# Mutating a minibinder against a limonene-1,2-epoxide hydrolase domain

The target was a limonene-1,2-epoxide hydrolase domain-containing protein from Gammaproteobacteria.

Target sequence: MTDAEKVVRGFIAHFEKSWPASLPEALELLSDDCYYQMVVPTIAPVKGKAEVLKALEAMMEKVEDQKHDMINVAAAGDVVFTERMDYSLRNGKWVEVPLVAVFKVNKEGKISEWREYLDIFNNLRQHGLSFEEMQNTIKH

Starting minibinder: MSKSEKLFEEFVDYLEENDFDVEDLIYLEAQVKGENPPPPKTDPKKLKKALKKAKKISKKTGLSVPTILRYARRTLKKRKKQ

Predicted starting complex, target first:
């Protein structure tokens, strides 16, 4: 297991049992200028720890609990690919979100890039949103 | 247990020991967001003290006060159901 893979696995672990209570500790694993895109290409990326925190706190407002299954992990140098099934509890219901996340770990051992690829329509439909509500959620 | 997890546990323990309920935390969260919620029955001095503790955790962790209050509310609700 590469050093980059170890960093990414440690980061992802904060988003289960100790989430959101250990979110400050998770943010310490990010570079100061970390690029984060919650859904490629639909949701605009943000940059910087403060903006990442804002995005994650906005998600917490609606997601009551979460967990994940790690399916496949591959590393190509400093770039790490994780295929996961993420589970989120929203409005009392657990929904499943298959995704692939791509991370880059810099020379300081910090995550400098974090992008997620998932079907946002699938996620929103599972939560019972109307077509109009989904459009309002995904517009820029 | 992380440092931030310990701070949250201590805060929820305080809320429980001082008989805060879920309605108190809903009120505080709404107030911090700039909403104008009706005040609960709870002593305003107790509410102010709880809010001060949440603001202190916010300063130490970088988390927003609404996030801290929301997490505490959800945790308190879970404990009361047990």
């Amino acid at each position: 297991m590469t050093d980059a893979e170890k960093v990414v696995r440690g980061f992802i672990a904060h988003f289960e049992k100790s989430w959101p209570a250990s979110l400050p500790e998770a943010l310490e694993l990010l570079s100061d200028d970390c690029y984060y895109q919650m859904v490629v290409p639909t949701i605009a990326p943000v940059k910087g720890k403060a903006e990442v925190l804002k995005a994650l706190e906005a998600m917490m407002e609606k997601v009551e609990d979460q967990k994940h299954d790690m399916i496949n992990v591959a590393a190509a140098g400093d770039v790490v690919f994780t295929e996961r099934m993420d589970y989120s509890l929203r409005n009392g219901k657990w929904v499943e979100v298959p995704l692939v996340a791509v991370f880059k770990v810099n020379k300081e051992g910090k995550i400098s890039e974090w992008r997620e690829y998932l079907d946002i329509f699938n996620n929103l439909r599972q939560h019972g949103l109307s077509f109009e509500e989904m459009q309002n959620t995904i517009k820029h | 247990m992380s440092k931030s997890e310990k701070l949250f546990e201590e805060f929820v323990d305080y809320l429980e020991e001082n008989d805060f309920d879920v309605e108190d935390l809903i009120y505080l969260e709404a107030q911090v967001k700039g909403e104008n919620p009706p005040p609960p029955k709870t002593d305003p001095k107790k509410l102010k003290k709880a809010l001060k503790k949440a603001k202190k955790i916010s300063k130490k962790t970088g988390l927003s006060v609404p996030t801290i209050l929301r997490y505490a509310r959800r945790t308190l609700k879970k404990r009361k159901k047990q």

All structures and changes in binding were computed predictions, and none was checked by experiment.

## Helix 4 and the binder's N-terminus

The first trial made R74N in helix 4 of the binder, where the arginine hydrogen-bonded to the backbone of target E61 and V63 and lay against target E64. Predicted binding was essentially unchanged, so the starting sequence remained the working design. The shorter asparagine only grazed target V63 and E64. Apparently the arginine's bonds brought little net benefit here, perhaps because holding a long, flexible side chain still has a cost.

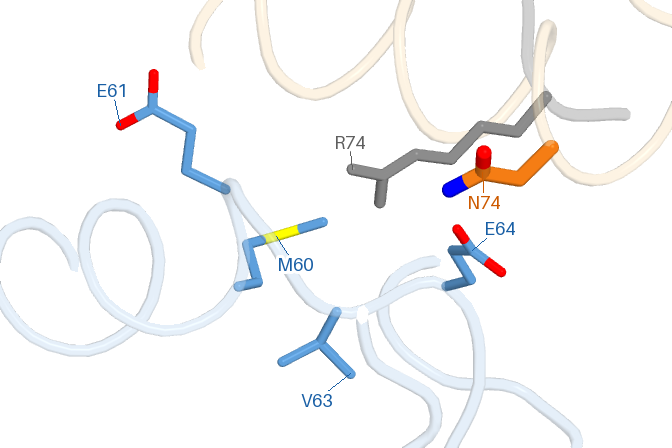
Binder R74N, with the old side chain in gray, the new one in orange, and target M60, E61, V63 and E64 in blue. Only one of the repeated predictions is pictured each time, with dashes for its possible hydrogen bonds; the text goes by what most predictions agree on, which may be fewer bonds.

The second trial combined S4A, E5S and F8L in helix 1. Binder S4 touched target P24 and hydrogen-bonded to target E25 through both backbone and side chain. Binder E5 rested on target S18, A21 and S22, and binder F8 on target A21. This variant was predicted to bind worse and was dropped. A4 kept the P24 contact but lost the bonds to E25, S5 only brushed S18 and A21, and L8 still reached A21, which binder Y71 no longer touched. Thinner contact at the start of the helix was a plausible cause, although no single mutation could be blamed.

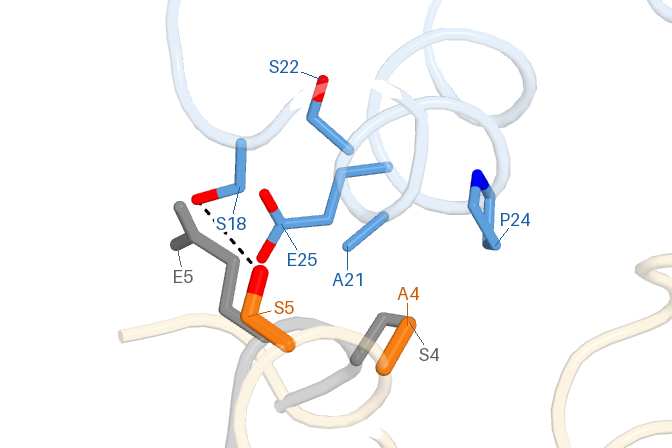
Binder E5S and S4A beside target S18, A21, S22, P24 and E25.

Next came S2K, in the binder's N-terminal loop, where the serine touched target E25 and hydrogen-bonded to it. The variant scored about level with the working design and was not kept. The lysine lay against E25 with neither a hydrogen bond nor a salt bridge. The serine's bond therefore seemed dispensable, and placing opposite charges side by side had not been enough to pair them.

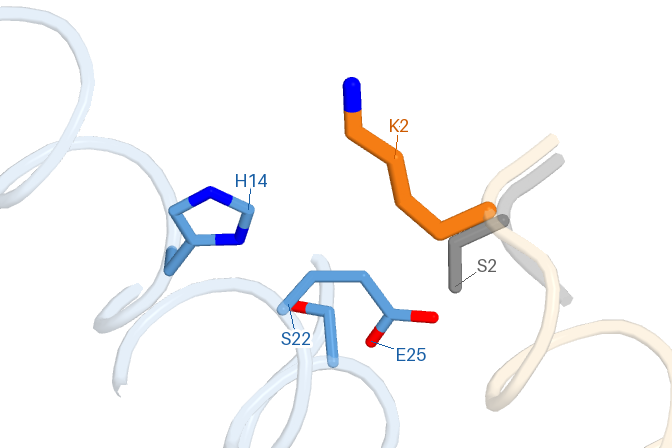
Binder S2K with target H14, S22 and E25.

The fourth trial, E5H, replaced the binder glutamate that sat against target S18, A21 and S22. Predicted binding hardly moved, and the working design stayed as it was. Histidine kept the contacts with S18 and A21 but not S22, while binder S2 lost its hydrogen bond to target E25. Position 5 apparently did not need a negative charge if another side chain could cover similar ground.

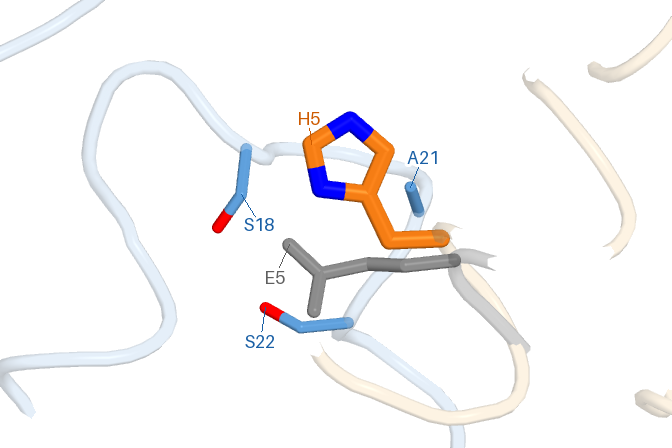
Binder E5H with target S18, A21 and S22.

## Helix 4 and the surface around target P20 and M60

The fifth trial brought together K3H, G62L and T67W. The backbone of binder K3 hydrogen-bonded to target E25, and binder G62, in a loop, skimmed target L53. Binder T67, in helix 4, hydrogen-bonded to target E57 and touched target M60. Predicted binding was reduced, and the mutations were discarded. H3 and L62 made the same contacts as their predecessors. The tryptophan spread across target P20, L23, E57 and M60 but lacked the hydrogen bond, and binder E5 lost touch with target S18. A bulky ring may have been a poor exchange for a well-placed hydroxyl, though T67W was never tried alone.

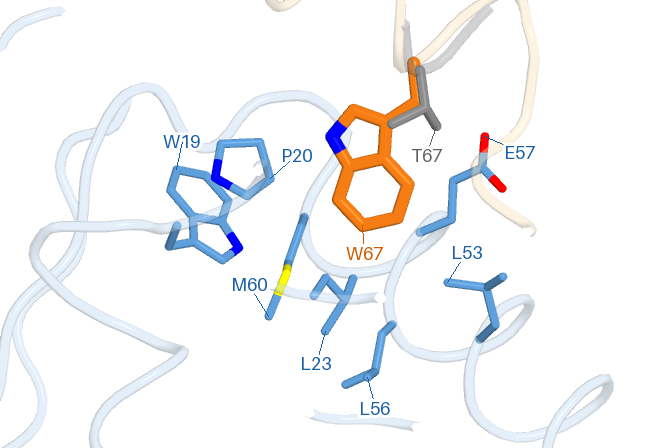
Binder T67W among target W19, P20, L23, L53, L56, E57 and M60.

The sixth trial made S2N, R74A and K78A. Binder S2 bonded to target E25, binder R74 bonded to the backbone of target E61 and V63, and binder K78, farther along helix 4, just reached target D65. The variant scored below the working design and was set aside. N2 touched E25 without a hydrogen bond, and neither alanine held a lasting contact. Since the bonds from positions 2 and 74 had each been lost earlier without penalty, the cause may have been several small losses adding up, or the removal of positive charge near an acidic surface.

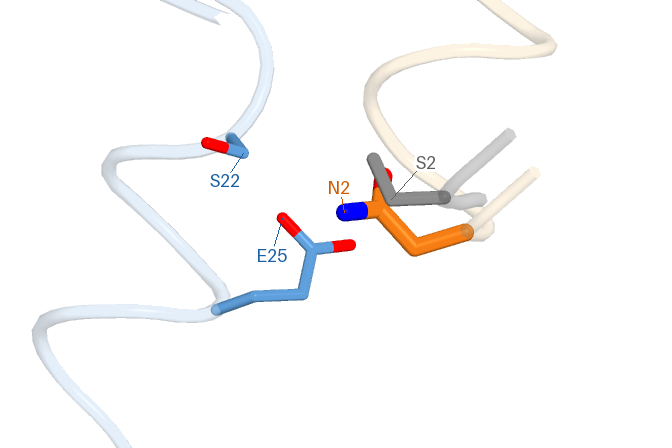
Binder S2N next to target S22 and E25.

In the seventh trial, Y71H changed a helix 4 tyrosine that leaned on target P20 and A21. The variant was predicted to bind better and became the working design. Histidine kept the P20 contact and gave up A21. A smaller ring may have fitted more comfortably beside the proline, but the contacts alone did not explain the gain.

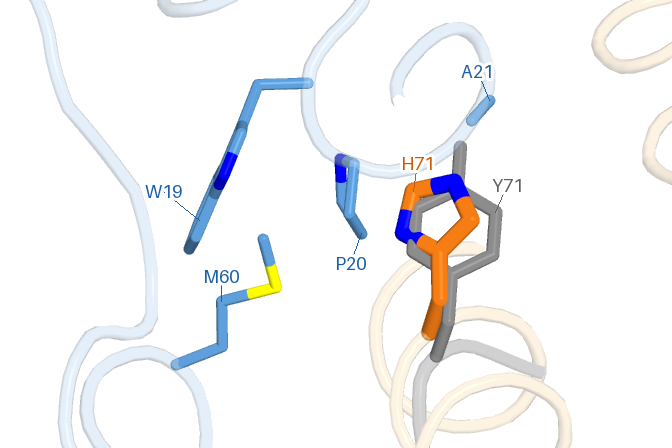
Binder Y71H with target W19, P20, A21 and M60.

The eighth trial made R70F at the neighboring binder position, where arginine lay along target E61. Predicted binding was reduced, so R70 stayed. The phenylalanine settled against target K62 and V63 instead, and binder R74 lost its hydrogen bonds to the target backbone, which in the working design involved M60 as well as E61 and V63. Given the tolerance of R74N, those bonds were unlikely to be the whole story. Replacing a positive side chain with a rigid, nonpolar ring beside a glutamate may also have mattered.

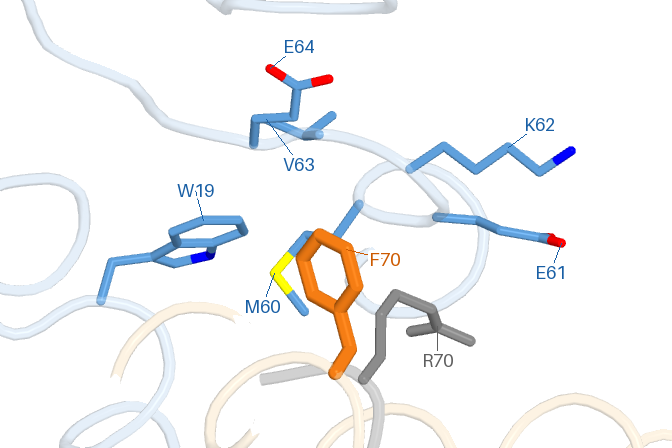
Binder R70F with target W19 and the stretch from M60 to E64.

The ninth trial put tyrosines along helix 4 with R70Y, H71Y and R74Y. Binder R70 had touched target E61, binder H71 had touched target P20, and binder R74 had bonded to the target backbone while resting on E64. The variant scored far below the working design and was rejected. Y70 met target M60, and Y71 met target W19, P20 and M60. Y74 kept only the E64 contact, and a hydrogen bond that binder E5 made to target S18 in the working design disappeared. Undoing Y71H while removing both arginines from an acidic patch probably compounded the damage.

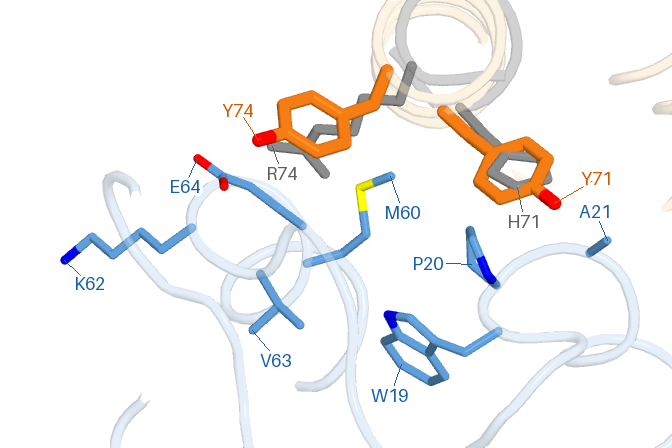
Binder R74Y and H71Y facing target W19, P20, A21, M60, K62, V63 and E64.

## The binder's body and the approach to helix 4

The tenth trial made V12I in helix 1, at a binder position with no sustained target contact. Predicted binding was about the same, and valine was retained. Isoleucine did not engage the target either, so an extra methyl group here seemed to matter little.

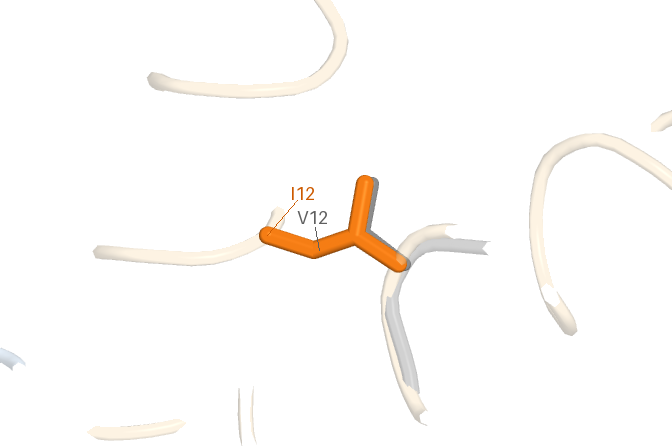
Binder V12I, with no target residue near enough to be drawn.

The eleventh trial combined F11L, L69Y and R74K. Binder F11 in helix 1 and L69 in helix 4 had no stable contact with the target, whereas binder R74 bonded to the backbone of target M60, E61 and V63. The variant was predicted to bind far worse and was abandoned. It could not be placed reliably on the target, which left no new contacts to interpret. Changing two hydrophobic residues might have disturbed the binder's own packing, but that remained a guess.

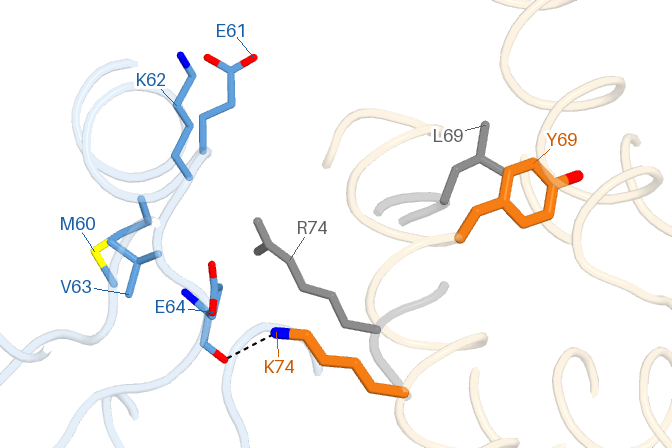
Binder R74K and L69Y, with target residues M60 through E64.

The twelfth trial made S64Y, R70Y and H71V. Binder S64, in the loop before helix 4, hydrogen-bonded to target E57 through its backbone and its hydroxyl, while binder R70 and H71 touched target E61 and P20, respectively. Predicted binding fell sharply, and none of the mutations was kept. Y64 retained only the backbone bond, V71 still met P20, and binder T67 now pressed against E57. Y70 lay on target M60 and E61 and bonded to the backbone of M60 and V63, as binder R74 lost its bonds to M60 and E61. The new contacts may have failed to repay the loss of the serine's bond and the arginine's charge.

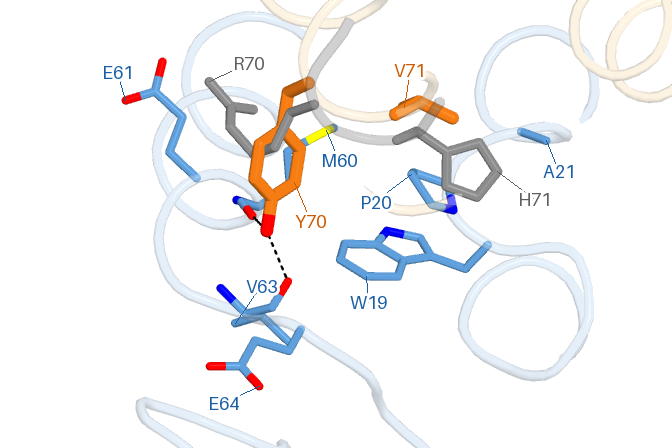
Binder R70Y and H71V with target W19, P20, A21, M60, E61, V63 and E64.

The thirteenth trial joined K33R, L63F and R70I. Binder K33, in helix 2, formed a salt bridge with target E61, which binder R70 also touched. Binder L63, in the loop, sat on target L23 and P24. The variant scored below the working design and was not carried forward. F63 kept the leucine's contacts and added target P20, A21, L53 and E57, but R33 had no lasting partner and I70 shifted to target M60. Binder T67 gained packing against E57, and binder T61 lost P24. Leaving E61 without either positive partner plausibly outweighed the broader packing, though the effects could not be separated.

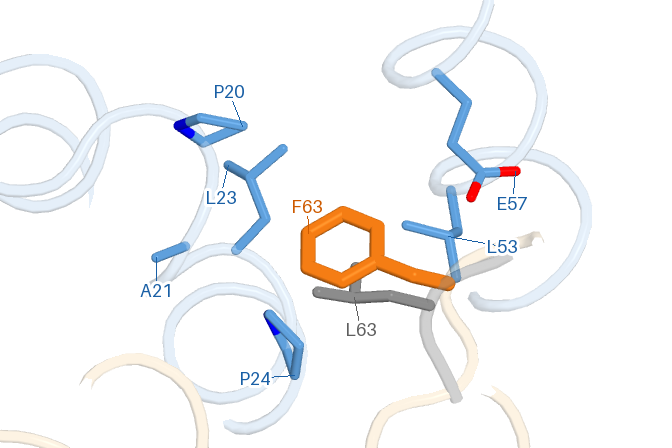
Binder L63F among target P20, A21, L23, P24, L53 and E57.

## Helices 1 and 2, opposite target A21 and E61

The fourteenth trial combined F8V and L15A in helix 1 with V22P in helix 2. Binder F8 touched target A21, while binder L15 and V22 made no persistent target contact. Predicted binding was improved, and all three mutations joined H71 in the working design. V8 still touched A21, and A15 and P22 stayed out of the interface. Binder L63 gained contact with A21, while binder E5 lost its hydrogen bond to target S18 and binder T61 parted from target P24. The binder may have repacked and sat a little differently, but the contacts gave no clear explanation, and no one mutation could take the credit.

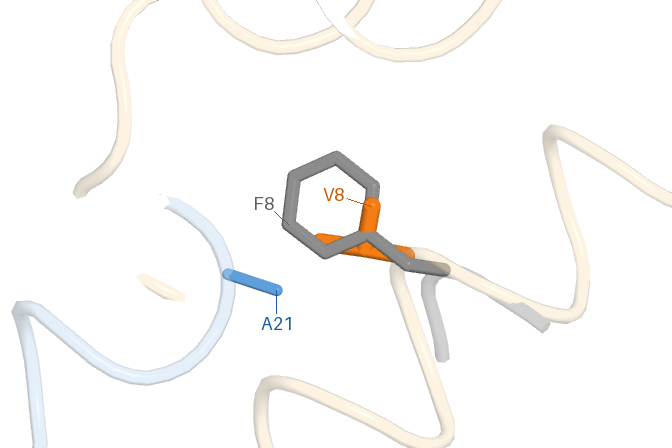
Binder F8V beside target A21.

The fifteenth trial, E5D, shortened the binder glutamate lying across target S18, A21 and S22. This variant was predicted to bind far worse, so E5 remained. Aspartate hydrogen-bonded to S18 and touched A21, but no longer lay against S18 or S22. Since histidine had been tolerated in an earlier working design, reach seemed to matter more than charge here, although the drop was large for so modest a change in contacts.

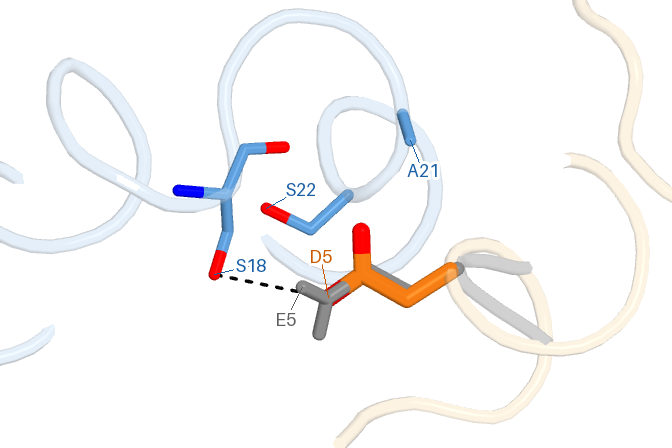
Binder E5D with target S18, A21 and S22.

The sixteenth trial reversed a charge in helix 2 with E29K, at a binder glutamate that had no regular target contact. The variant scored far below the working design and was discarded. The lysine formed a salt bridge with target E61, and binder R70 gained bonds to the backbone of target M60 and V63. Binder R74 traded its bonds to the backbone of target M60 and E61 for bonding to that of E64. These contacts did not account for the fall. Possibly E29 had helped to organize the binder's positive side chains, and a lysine unsettled them.

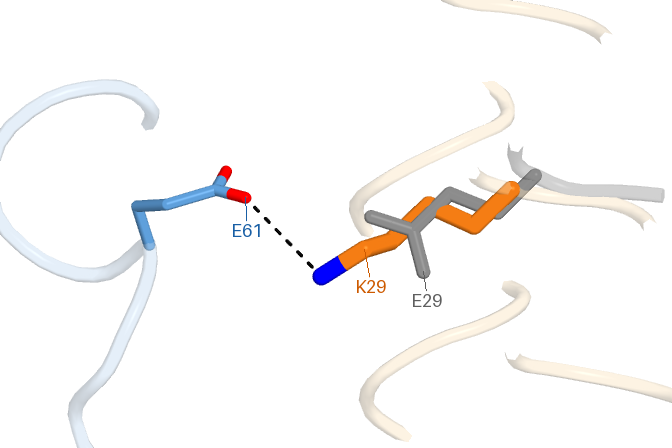
Binder E29K with target E61.

## The interface as a whole

The best design came from the fourteenth trial and carried F8V, L15A, V22P and Y71H. It was predicted to bind far better than the starting design, and its interface was modelled with confidence.

Final sequence: MSKSEKLVEEFVDYAEENDFDPEDLIYLEAQVKGENPPPPKTDPKKLKKALKKAKKISKKTGLSVPTILRHARRTLKKRKKQ

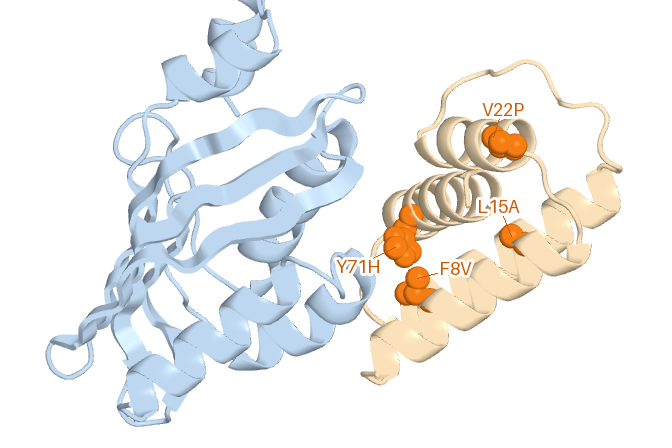
The final complex, with the target in pale blue, the binder in pale orange and the side chains that differ from the start as orange spheres.

The predictions favored a binder that met the target's acidic residues with small hydrogen-bond donors and flexible positive side chains. Binder S4 and the backbone of K3 held target E25, and binder S64 and T67 held target E57. Binder K33 and R70 met target E61, and binder K78 formed a salt bridge with target D65. Binder S2 and R74 also made hydrogen bonds, but tolerated lysine and asparagine, respectively.

Along target S18 to P24, the predictions favored moderate size: a side chain with the reach of glutamate or histidine at binder position 5, leucine at 63, histidine over tyrosine at 71, and valine at 8 in the company of A15 and P22. They argued against aspartate at 5, lysine at 29 and phenylalanine at 70. Less directly, through combined mutations, they disfavored other uncharged replacements for R70 and large aromatic rings at 63, 64, 67 and 74, even where these touched more of the target.